# Substitutions in a nanobody against an Atopostipes DUF3284 protein

The surface this nanobody covers is mostly helical, with polar, charged and hydrophobic side chains, and is bordered by loops and the end of the chain. It belongs to a DUF3284 domain-containing protein from Atopostipes, shown here as what may be a single domain.

Target: MEVVKKLNVPINYLFDVFEQSIQSDILAQTGKKLTEDEFTNFEYVKEFSKNNKATIHIEKYVRGQVYAYSTHTDKNTISVKYEVRSVDEQTSELRYSENIVSNGYLQKINDAFVGFIWGLLKKKRFKEMLNQIEQEYTG

Starting nanobody: DVQLQASGGGSVQAGGSLRLSCVASQNILRFLTVGWYRQVPGSQRERVALIYKEKIKYAGSVEGRFTISRDNAKNSIYLQMNNLKPEDSAVYYCRAFLLQPYWGQGTQVTVSS

Computed backbone of the complex, before any changes:
């Protein structure tokens, strides 16, 4: 899945949101409080629900440029990348990309129509989250 | 997961005061950008107050009447609401600026004439 969107917010605002989300998640899962310069290559176990755990590895975090991480389960590796650039002082462009790789299992191809519909719904929900983050900015 | 719990709502006559509280489940609230929001059924949520780093901002409809504050020792933010009007009746929420759409439960404020 890939989403490209302009947001009427400064790039540092977006990275303040990233930083706070990463710090809060790591603190909730590990009890550790990290600073931004400790994010890259940090790895932790995240419990999404009862008996549903994954290993999160922060691949790269550079304020003003990129936030990339991978989620590792028994069956899949999901790679996520946020690439951001300034359009101007008050406008940013965000590129979200997501890739799923099977961990040695042959995955059945889902019905192409069902997979397409799920992709559209996920993309819509993600865009709605970005719109909310944009609306929360007040300059 | 960081959970924010809003409380302190209730019923009050116009001209009265209420103080809302928001407590985080973990001692990290001082590091978060946080705001107070309100919603009347059938309407979009409205931001009423915000702390962003050291900046404080208010909606024009509440400026001069509402005060947001942070108590880092108690891991809490507050909304002091003075000179309340019937138009201030809503469910009030506190929200941190995170990559999660979770709003949590709000607290009802009802202002009667």
């Amino acid at each position: 899945m890939e989403v490209v969107k302009k947001l009427n917010v400064p790039i540092n605002y977006l990275f303040d949101v990233f930083e706070q989300s990463i710090q809060s998640d790591i603190l909730a899962q590990t009890g550790k409080k990290l600073t931004e310069d400790e994010f890259t290559n940090f790895e932790y176990v995240k419990e999404f629900s009862k008996n549903n755990k994954a290993t999160i590895h922060i691949e790269k975090y550079v304020r003003g440029q990129v936030y990339a991480y991978s989620t590792h389960t028994d069956k899949n590796t999901i790679s996520v990348k946020y690439e951001v650039r300034s359009v101007d002082e008050q406008t940013s462009e965000l590129r979200y990309s997501e890739n799923i790789v099977s961990n040695g299992y042959l995955q059945k191809i889902n019905d192409a129509f069902v997979g397409f519909i799920w992709g559209l719904l996920k993309k819509k929900r993600f865009k709605e989250m970005l719109n909310q983050i944009e609306q929360e900015y007040t300059g | 997961d960081v959970q924010l719990q809003a409380s302190g709502g209730g019923s009050v006559q116009a001209g009265g005061s209420l103080r809302l509280s928001c407590v985080a489940s973990q001692n990290i609230l001082r590091f978060l950008t946080v705001g107070w929001y309100r919603q009347v059924p059938g309407s979009q949520r409205e931001r009423v107050a915000l702390i962003y780093k050291e900046k404080i901002k208010y909606a024009g409809s509440v400026e001069g009447r509402f005060t947001i504050s942070r108590d880092n020792a108690k891991n809490s933010i507050y909304l002091q609401m003075n000179n309340l009007k019937p138009e201030d009746s809503a469910v009030y929420y506190c929200r941190a600026f995170l990559l999660q759409p979770y709003w949590g439960q709000g607290t009802q404020v009802t202002v009667s004439s």

All structures and outcomes below come from computational prediction, and none has been measured. Residues are numbered sequentially along each chain, without an antibody numbering scheme. Every substitution is in the nanobody's binding loops (CDRs) and is compared with the baseline, the best design so far. The first baseline is the starting nanobody, which cannot be placed on the target with confidence.

## Trial 1: Tyr52 to Trp and Phe97 to Tyr

Q: Neither Tyr52 in CDR2 nor Phe97 in CDR3 has known contacts. What follows from enlarging one ring and adding a hydroxyl to the other?

A: Predicted binding is reduced. The placement remains uncertain, so no contact explains why.

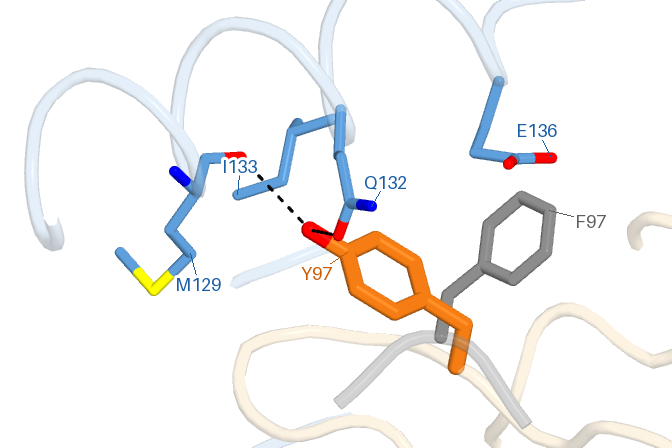
Phe97 to Tyr near target Gln132, Ile133 and Glu136, with the old binder laid onto the new pose (old side chain gray, new orange, target residues blue). Each close-up shows one of several predicted models, with close polar atoms joined by dashes; the description keeps to bonds found in a majority of the models.

## Trial 2: Gln26 to Asn and Tyr52 to Thr

Q: Gln26 in CDR1, like Tyr52, has no established partner. How do smaller polar residues fare at both positions?

A: This variant is a poorer predicted binder. It too lacks a reliable pose from which to read a cause.

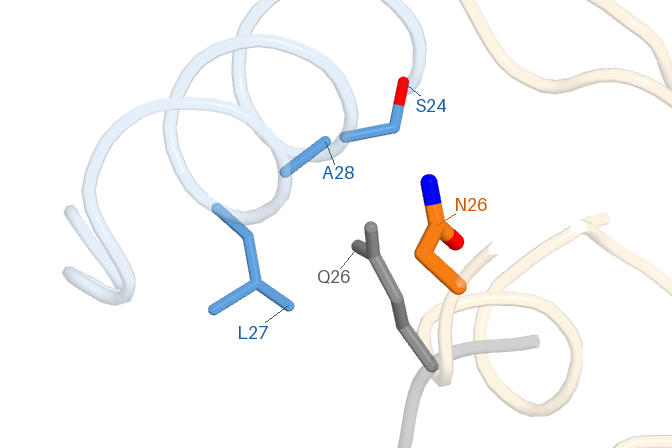
Gln26 to Asn, with target Ser24, Leu27 and Ala28.

## Trial 3: Leu50 to His and Leu98 to Gly

Q: The contacts of Leu50 in CDR2 and Leu98 in CDR3 are also unknown. What happens when one becomes polar and the other loses its side chain?

A: Predicted binding is improved, and both substitutions enter the baseline. A pose emerges in which His50 rests against the target's Thr138, while Gly98 grazes its Val17, Ser21 and Ile133. Histidine may suit the polar end of the target chain, though either change could be responsible.

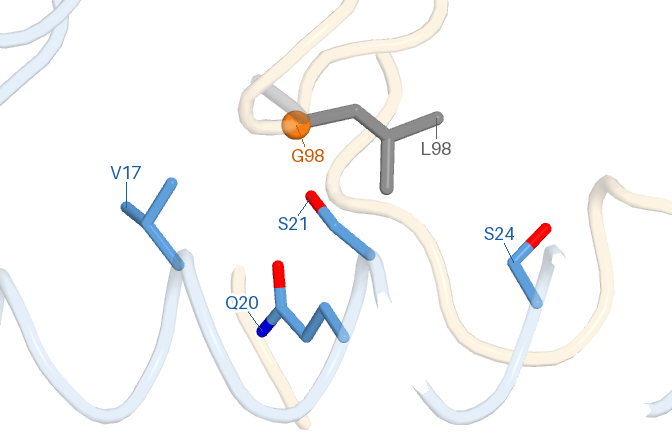
Leu98 to Gly, with target Val17, Gln20, Ser21 and Ser24.

## Trial 4: Thr33 to Ala

Q: Thr33 in CDR1 hydrogen-bonds to the target's Gln20 through both side chain and backbone. What does alanine do here?

A: It is expected to reduce affinity greatly, and the pose becomes unreliable. Alanine has no hydroxyl, so the lost hydrogen bond is a likely cause, although threonine's branched shape may also support the loop.

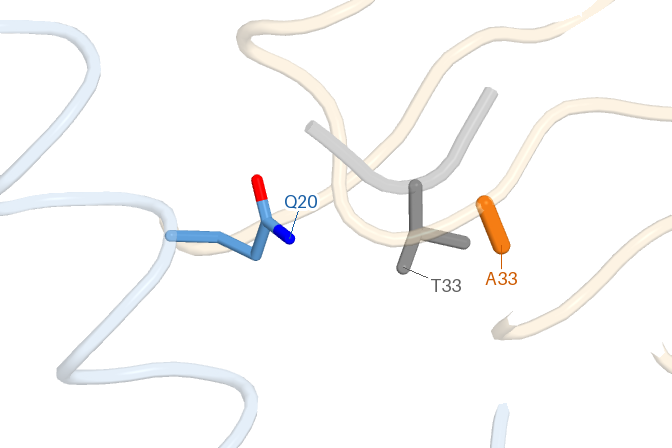
Thr33 to Ala, with target Gln20.

## Trial 5: Phe31 to Thr and Leu99 to Val

Q: Phe31 in CDR1 lies against the target's Leu27. Leu99 in CDR3 nestles among target Val17, Phe18, Ser21, Tyr82 and Met129, its backbone bonded to Ser21. How do shorter, branched replacements compare?

A: The predicted effect is strongly negative, and no dependable pose remains. Valine may be too short for the largely hydrophobic patch that leucine reaches, but the loss of the Phe31 ring could matter too.

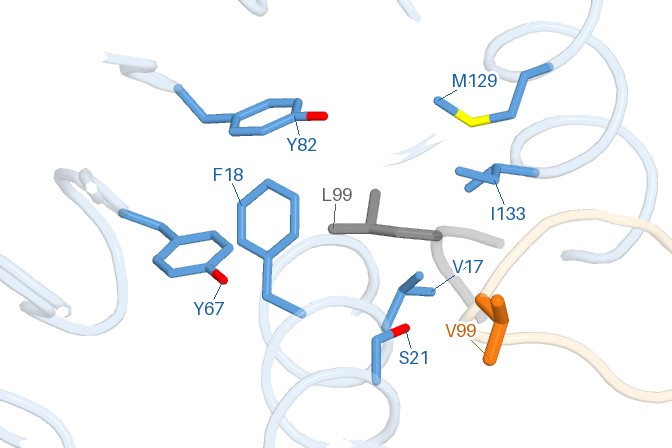
Leu99 to Val, with the variant laid onto the earlier pose, among target Val17, Phe18, Ser21, Tyr82 and Met129.

## Trial 6: Asn27 to Asp and Leu99 to Tyr

Q: Asn27 in CDR1 has no lasting target contact, and Leu99 occupies the patch just described. What comes of a negative charge at the first and a ring at the second?

A: Predicted binding is reduced. Asp27 just reaches the target's Leu27, and Tyr99 only skims its Met129 and Ile133. The pose shifts: the nanobody's Leu29 and Arg30 gain backbone bonds to target Gln20, while its Thr33, Tyr37 and Arg47 lose hydrogen bonds. Tyrosine may be too bulky to sit where leucine does.

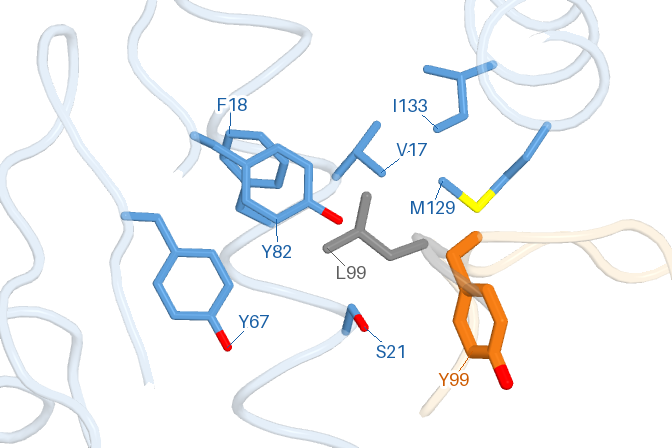
Leu99 to Tyr, with target Val17, Phe18, Met129 and Ile133.

## Trial 7: Tyr52 to Met and Phe97 to Trp

Q: Tyr52 now touches the target's Tyr13 and hydrogen-bonds to its Asp16, while Phe97 leans on its Glu136. What is the effect of a flexible chain at 52 and a larger ring at 97?

A: The pair is expected to enhance affinity and joins the baseline. Met52 keeps the Tyr13 contact without the hydrogen bond, and Trp97 stays against Glu136. The nanobody's Lys53 gains a salt bridge to target Glu19, though it also nears the like-charged Arg63, and Thr33 loses its backbone bond. The two new residues may let the loops seat better, but their shares cannot be separated.

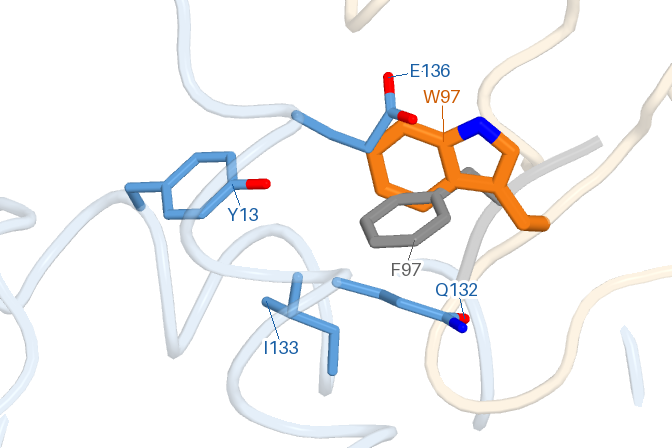
Phe97 to Trp, with target Tyr13, Gln132, Ile133 and Glu136.

## Trial 8: Leu32 to Tyr

Q: Leu32 in CDR1 sits against the target's Gln20 and Ser24. How does tyrosine behave beside these polar residues?

A: The variant is a much poorer predicted binder and can no longer be placed confidently. Tyrosine can form hydrogen bonds, but its long, rigid side chain probably fits badly in a space suited to leucine.

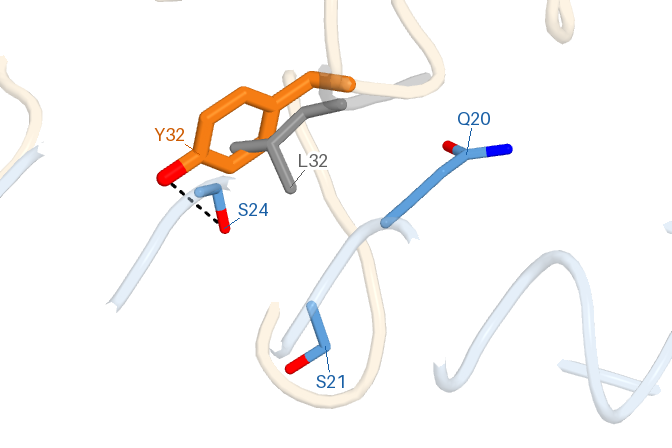
Leu32 to Tyr, with target Gln20, Ser21 and Ser24.

## Trial 9: Leu32 to Gly and Lys53 to Gly

Q: Leu32 has those same contacts, and Lys53 in CDR2 forms salt bridges with the target's Asp16 and Glu19, close to its Arg63. What if both side chains are removed?

A: Predicted binding is sharply reduced, leaving no trustworthy pose. Packing and charge pairing disappear together, and glycine can loosen both loops. These costs probably outweigh any relief from repulsion by Arg63.

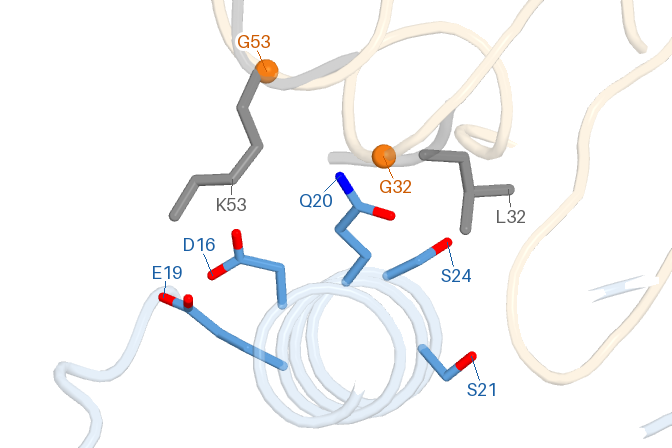
Leu32 to Gly and Lys53 to Gly, with the variant laid onto the earlier pose, near target Asp16, Glu19, Gln20 and Ser24.

## Trial 10: Asn27 to Ser and Gly98 to Ala

Q: Asn27 brushes the target's Leu27 and Ala28, and Gly98 brushes its Val17, Ser21 and Ile133. How do serine and alanine compare?

A: The predicted effect is negative. Ser27 still grazes target Leu27, and Ala98 meets target Gln20 and Ser21. However, the nanobody's Ile28 and Leu99 lose backbone bonds to target Ser24 and Ser21, respectively, which may outweigh the added packing.

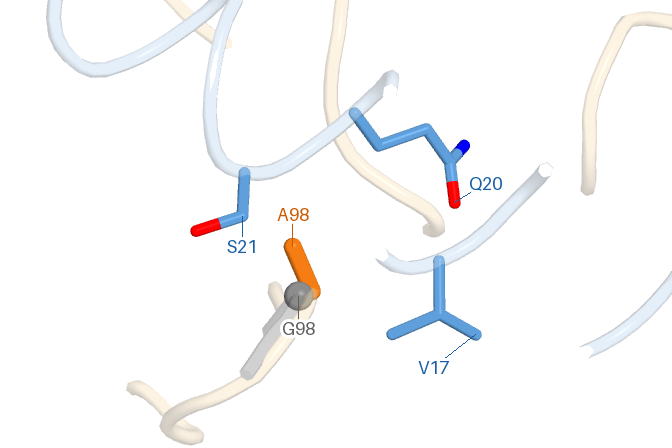
Gly98 to Ala, with target Val17, Gln20 and Ser21.

## Trial 11: Lys57 to Arg and Trp97 to Tyr

Q: Lys57 in CDR2 makes only faint contact with the target's Thr138, and Trp97 lies against its Glu136. What do arginine and tyrosine bring?

A: Together they are expected to reduce affinity. Yet Arg57 hydrogen-bonds to target Thr138 and Gly139, and Tyr97 to Glu136, so the contacts do not explain the result. In general, an exposed hydrogen bond may add little because it replaces one with water.

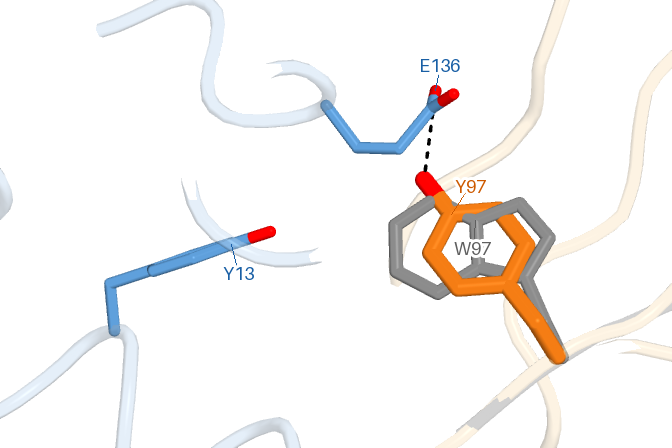
Trp97 to Tyr, with target Tyr13 and Glu136.

## Trial 12: Gly98 to Leu

Q: Gly98 still makes only glancing contact with the target's Val17, Ser21 and Ile133. What happens when the original leucine returns?

A: The result is a better predicted binder and the new baseline. Leu98 presses against target Gln20 and Ser21, and the pose shifts. The nanobody's Leu29 and Arg30 gain backbone bonds to Gln20, Thr33 bonds to target Glu136, and Arg30 leaves the like-charged target Lys33, although Ile28 loses its backbone bond.

Leucine's bulk may support this arrangement better than glycine or alanine. Since the starting design also has Leu98, its benefit probably depends on the substitutions made since.

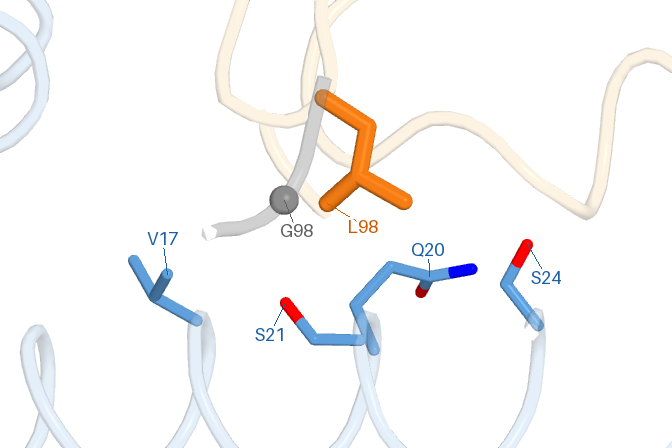
Gly98 to Leu, with target Val17, Gln20, Ser21 and Ser24.

## Trial 13: Met52 to Lys and Trp97 to Phe

Q: Met52 contacts the target's Tyr13 and Glu136, and Trp97 its Ile133 and Glu136. How do a positive charge and a smaller ring fare?

A: Predicted binding is reduced. Lys52 only skims the target and forms no salt bridge with Glu136, while Phe97 keeps tryptophan's partners and adds target Gln132. The nanobody's His50 and Lys57 lose contacts with target Thr138, suggesting that CDR2 sits less snugly, though either substitution could be the cause.

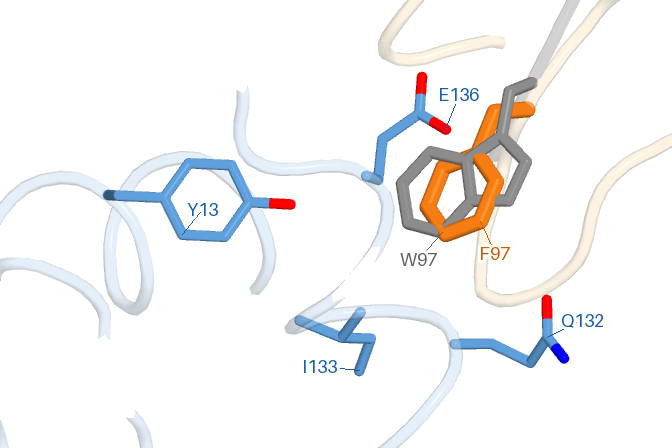
Trp97 to Phe, with target Tyr13, Gln132, Ile133 and Glu136.

## Trial 14: Leu29 to Gln and Lys53 to Tyr

Q: Leu29 in CDR1 bonds to the target's Gln20 through its backbone, and Lys53 pairs with its Asp16 and Glu19. What is the effect of neutral, polar replacements?

A: The predicted effect is negative. Gln29 preserves the backbone bond, and Tyr53 touches Asp16 and hydrogen-bonds to Glu19. The salt bridges are gone, and a neutral hydroxyl is probably a weaker partner for this acidic pair.

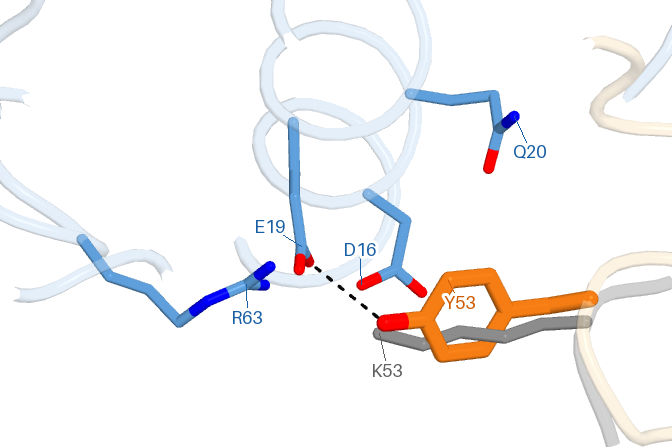
Lys53 to Tyr, with target Asp16, Glu19, Gln20 and Arg63.

## Trial 15: Leu32 to Ser and Met52 to Ala

Q: Leu32 now rests against the target's Asp16, Val17 and Gln20, and Met52 against its Tyr13 and Glu136. What do small side chains do here?

A: They are expected to reduce affinity substantially. Neither keeps a stable target contact, and the nanobody's Leu29, Arg30 and Thr33 lose their hydrogen bonds. The missing bulk probably leaves gaps that unsettle CDR1.

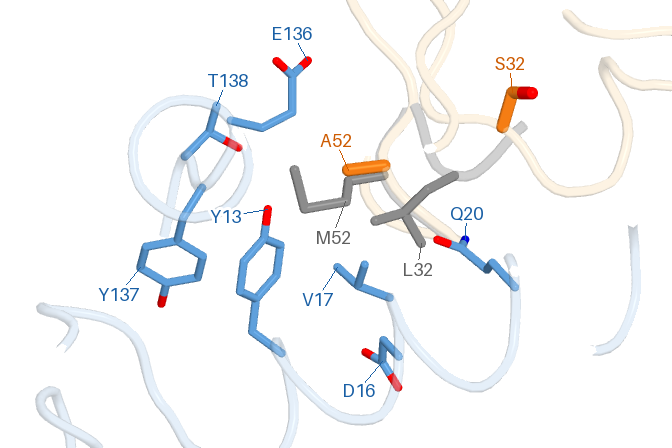
Leu32 to Ser and Met52 to Ala, with target Tyr13, Asp16, Val17, Gln20 and Glu136.

## The final design and what the target favors

The best design comes from trial 12 and differs from the start by Leu50 to His, Tyr52 to Met and Phe97 to Trp. It is a far better predicted binder, although confidence in its interface is only moderate.

Final nanobody: DVQLQASGGGSVQAGGSLRLSCVASQNILRFLTVGWYRQVPGSQRERVAHIMKEKIKYAGSVEGRFTISRDNAKNSIYLQMNNLKPEDSAVYYCRAWLLQPYWGQGTQVTVSS

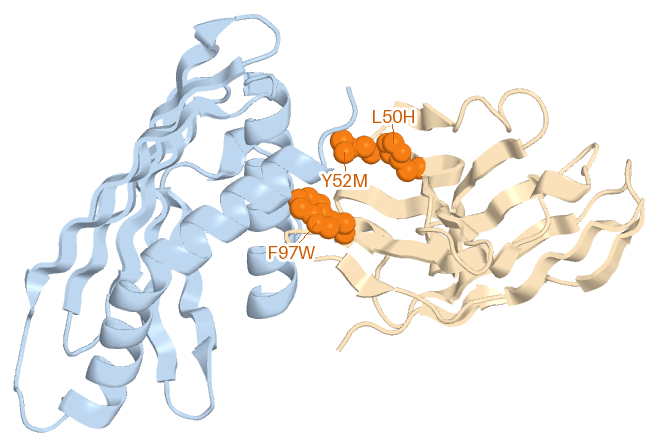
The final complex, with the target pale blue, the binder pale orange and side chains that differ from the start as orange spheres.

The predictions favor medium-sized hydrophobic side chains against the target's helices: Leu32 at target Asp16, Val17 and Gln20, Leu98 at Gln20 and Ser21, Leu99 at Met129 and Ile133, and Met52 at Tyr13. The broad ring of Trp97 covers target Ile133 and Glu136.

Around these, they favor matched polar partners. The nanobody's Lys53 pairs with target Asp16 and Glu19, its Thr33 and Arg95 with Glu136, and its His50 and Lys57 with the end of the target chain. The CDR1 backbone holds target Gln20.

The clearest things to avoid are tyrosine at nanobody position 32 and alanine at 33, while leucine is preferred to glycine at 98 in the final setting. Paired substitutions argue less directly against shrinking Leu32, shortening or enlarging Leu99, replacing Met52 or Trp97, and removing the charge of Lys53. On this surface, extra hydrogen bonds alone do not ensure better predicted binding.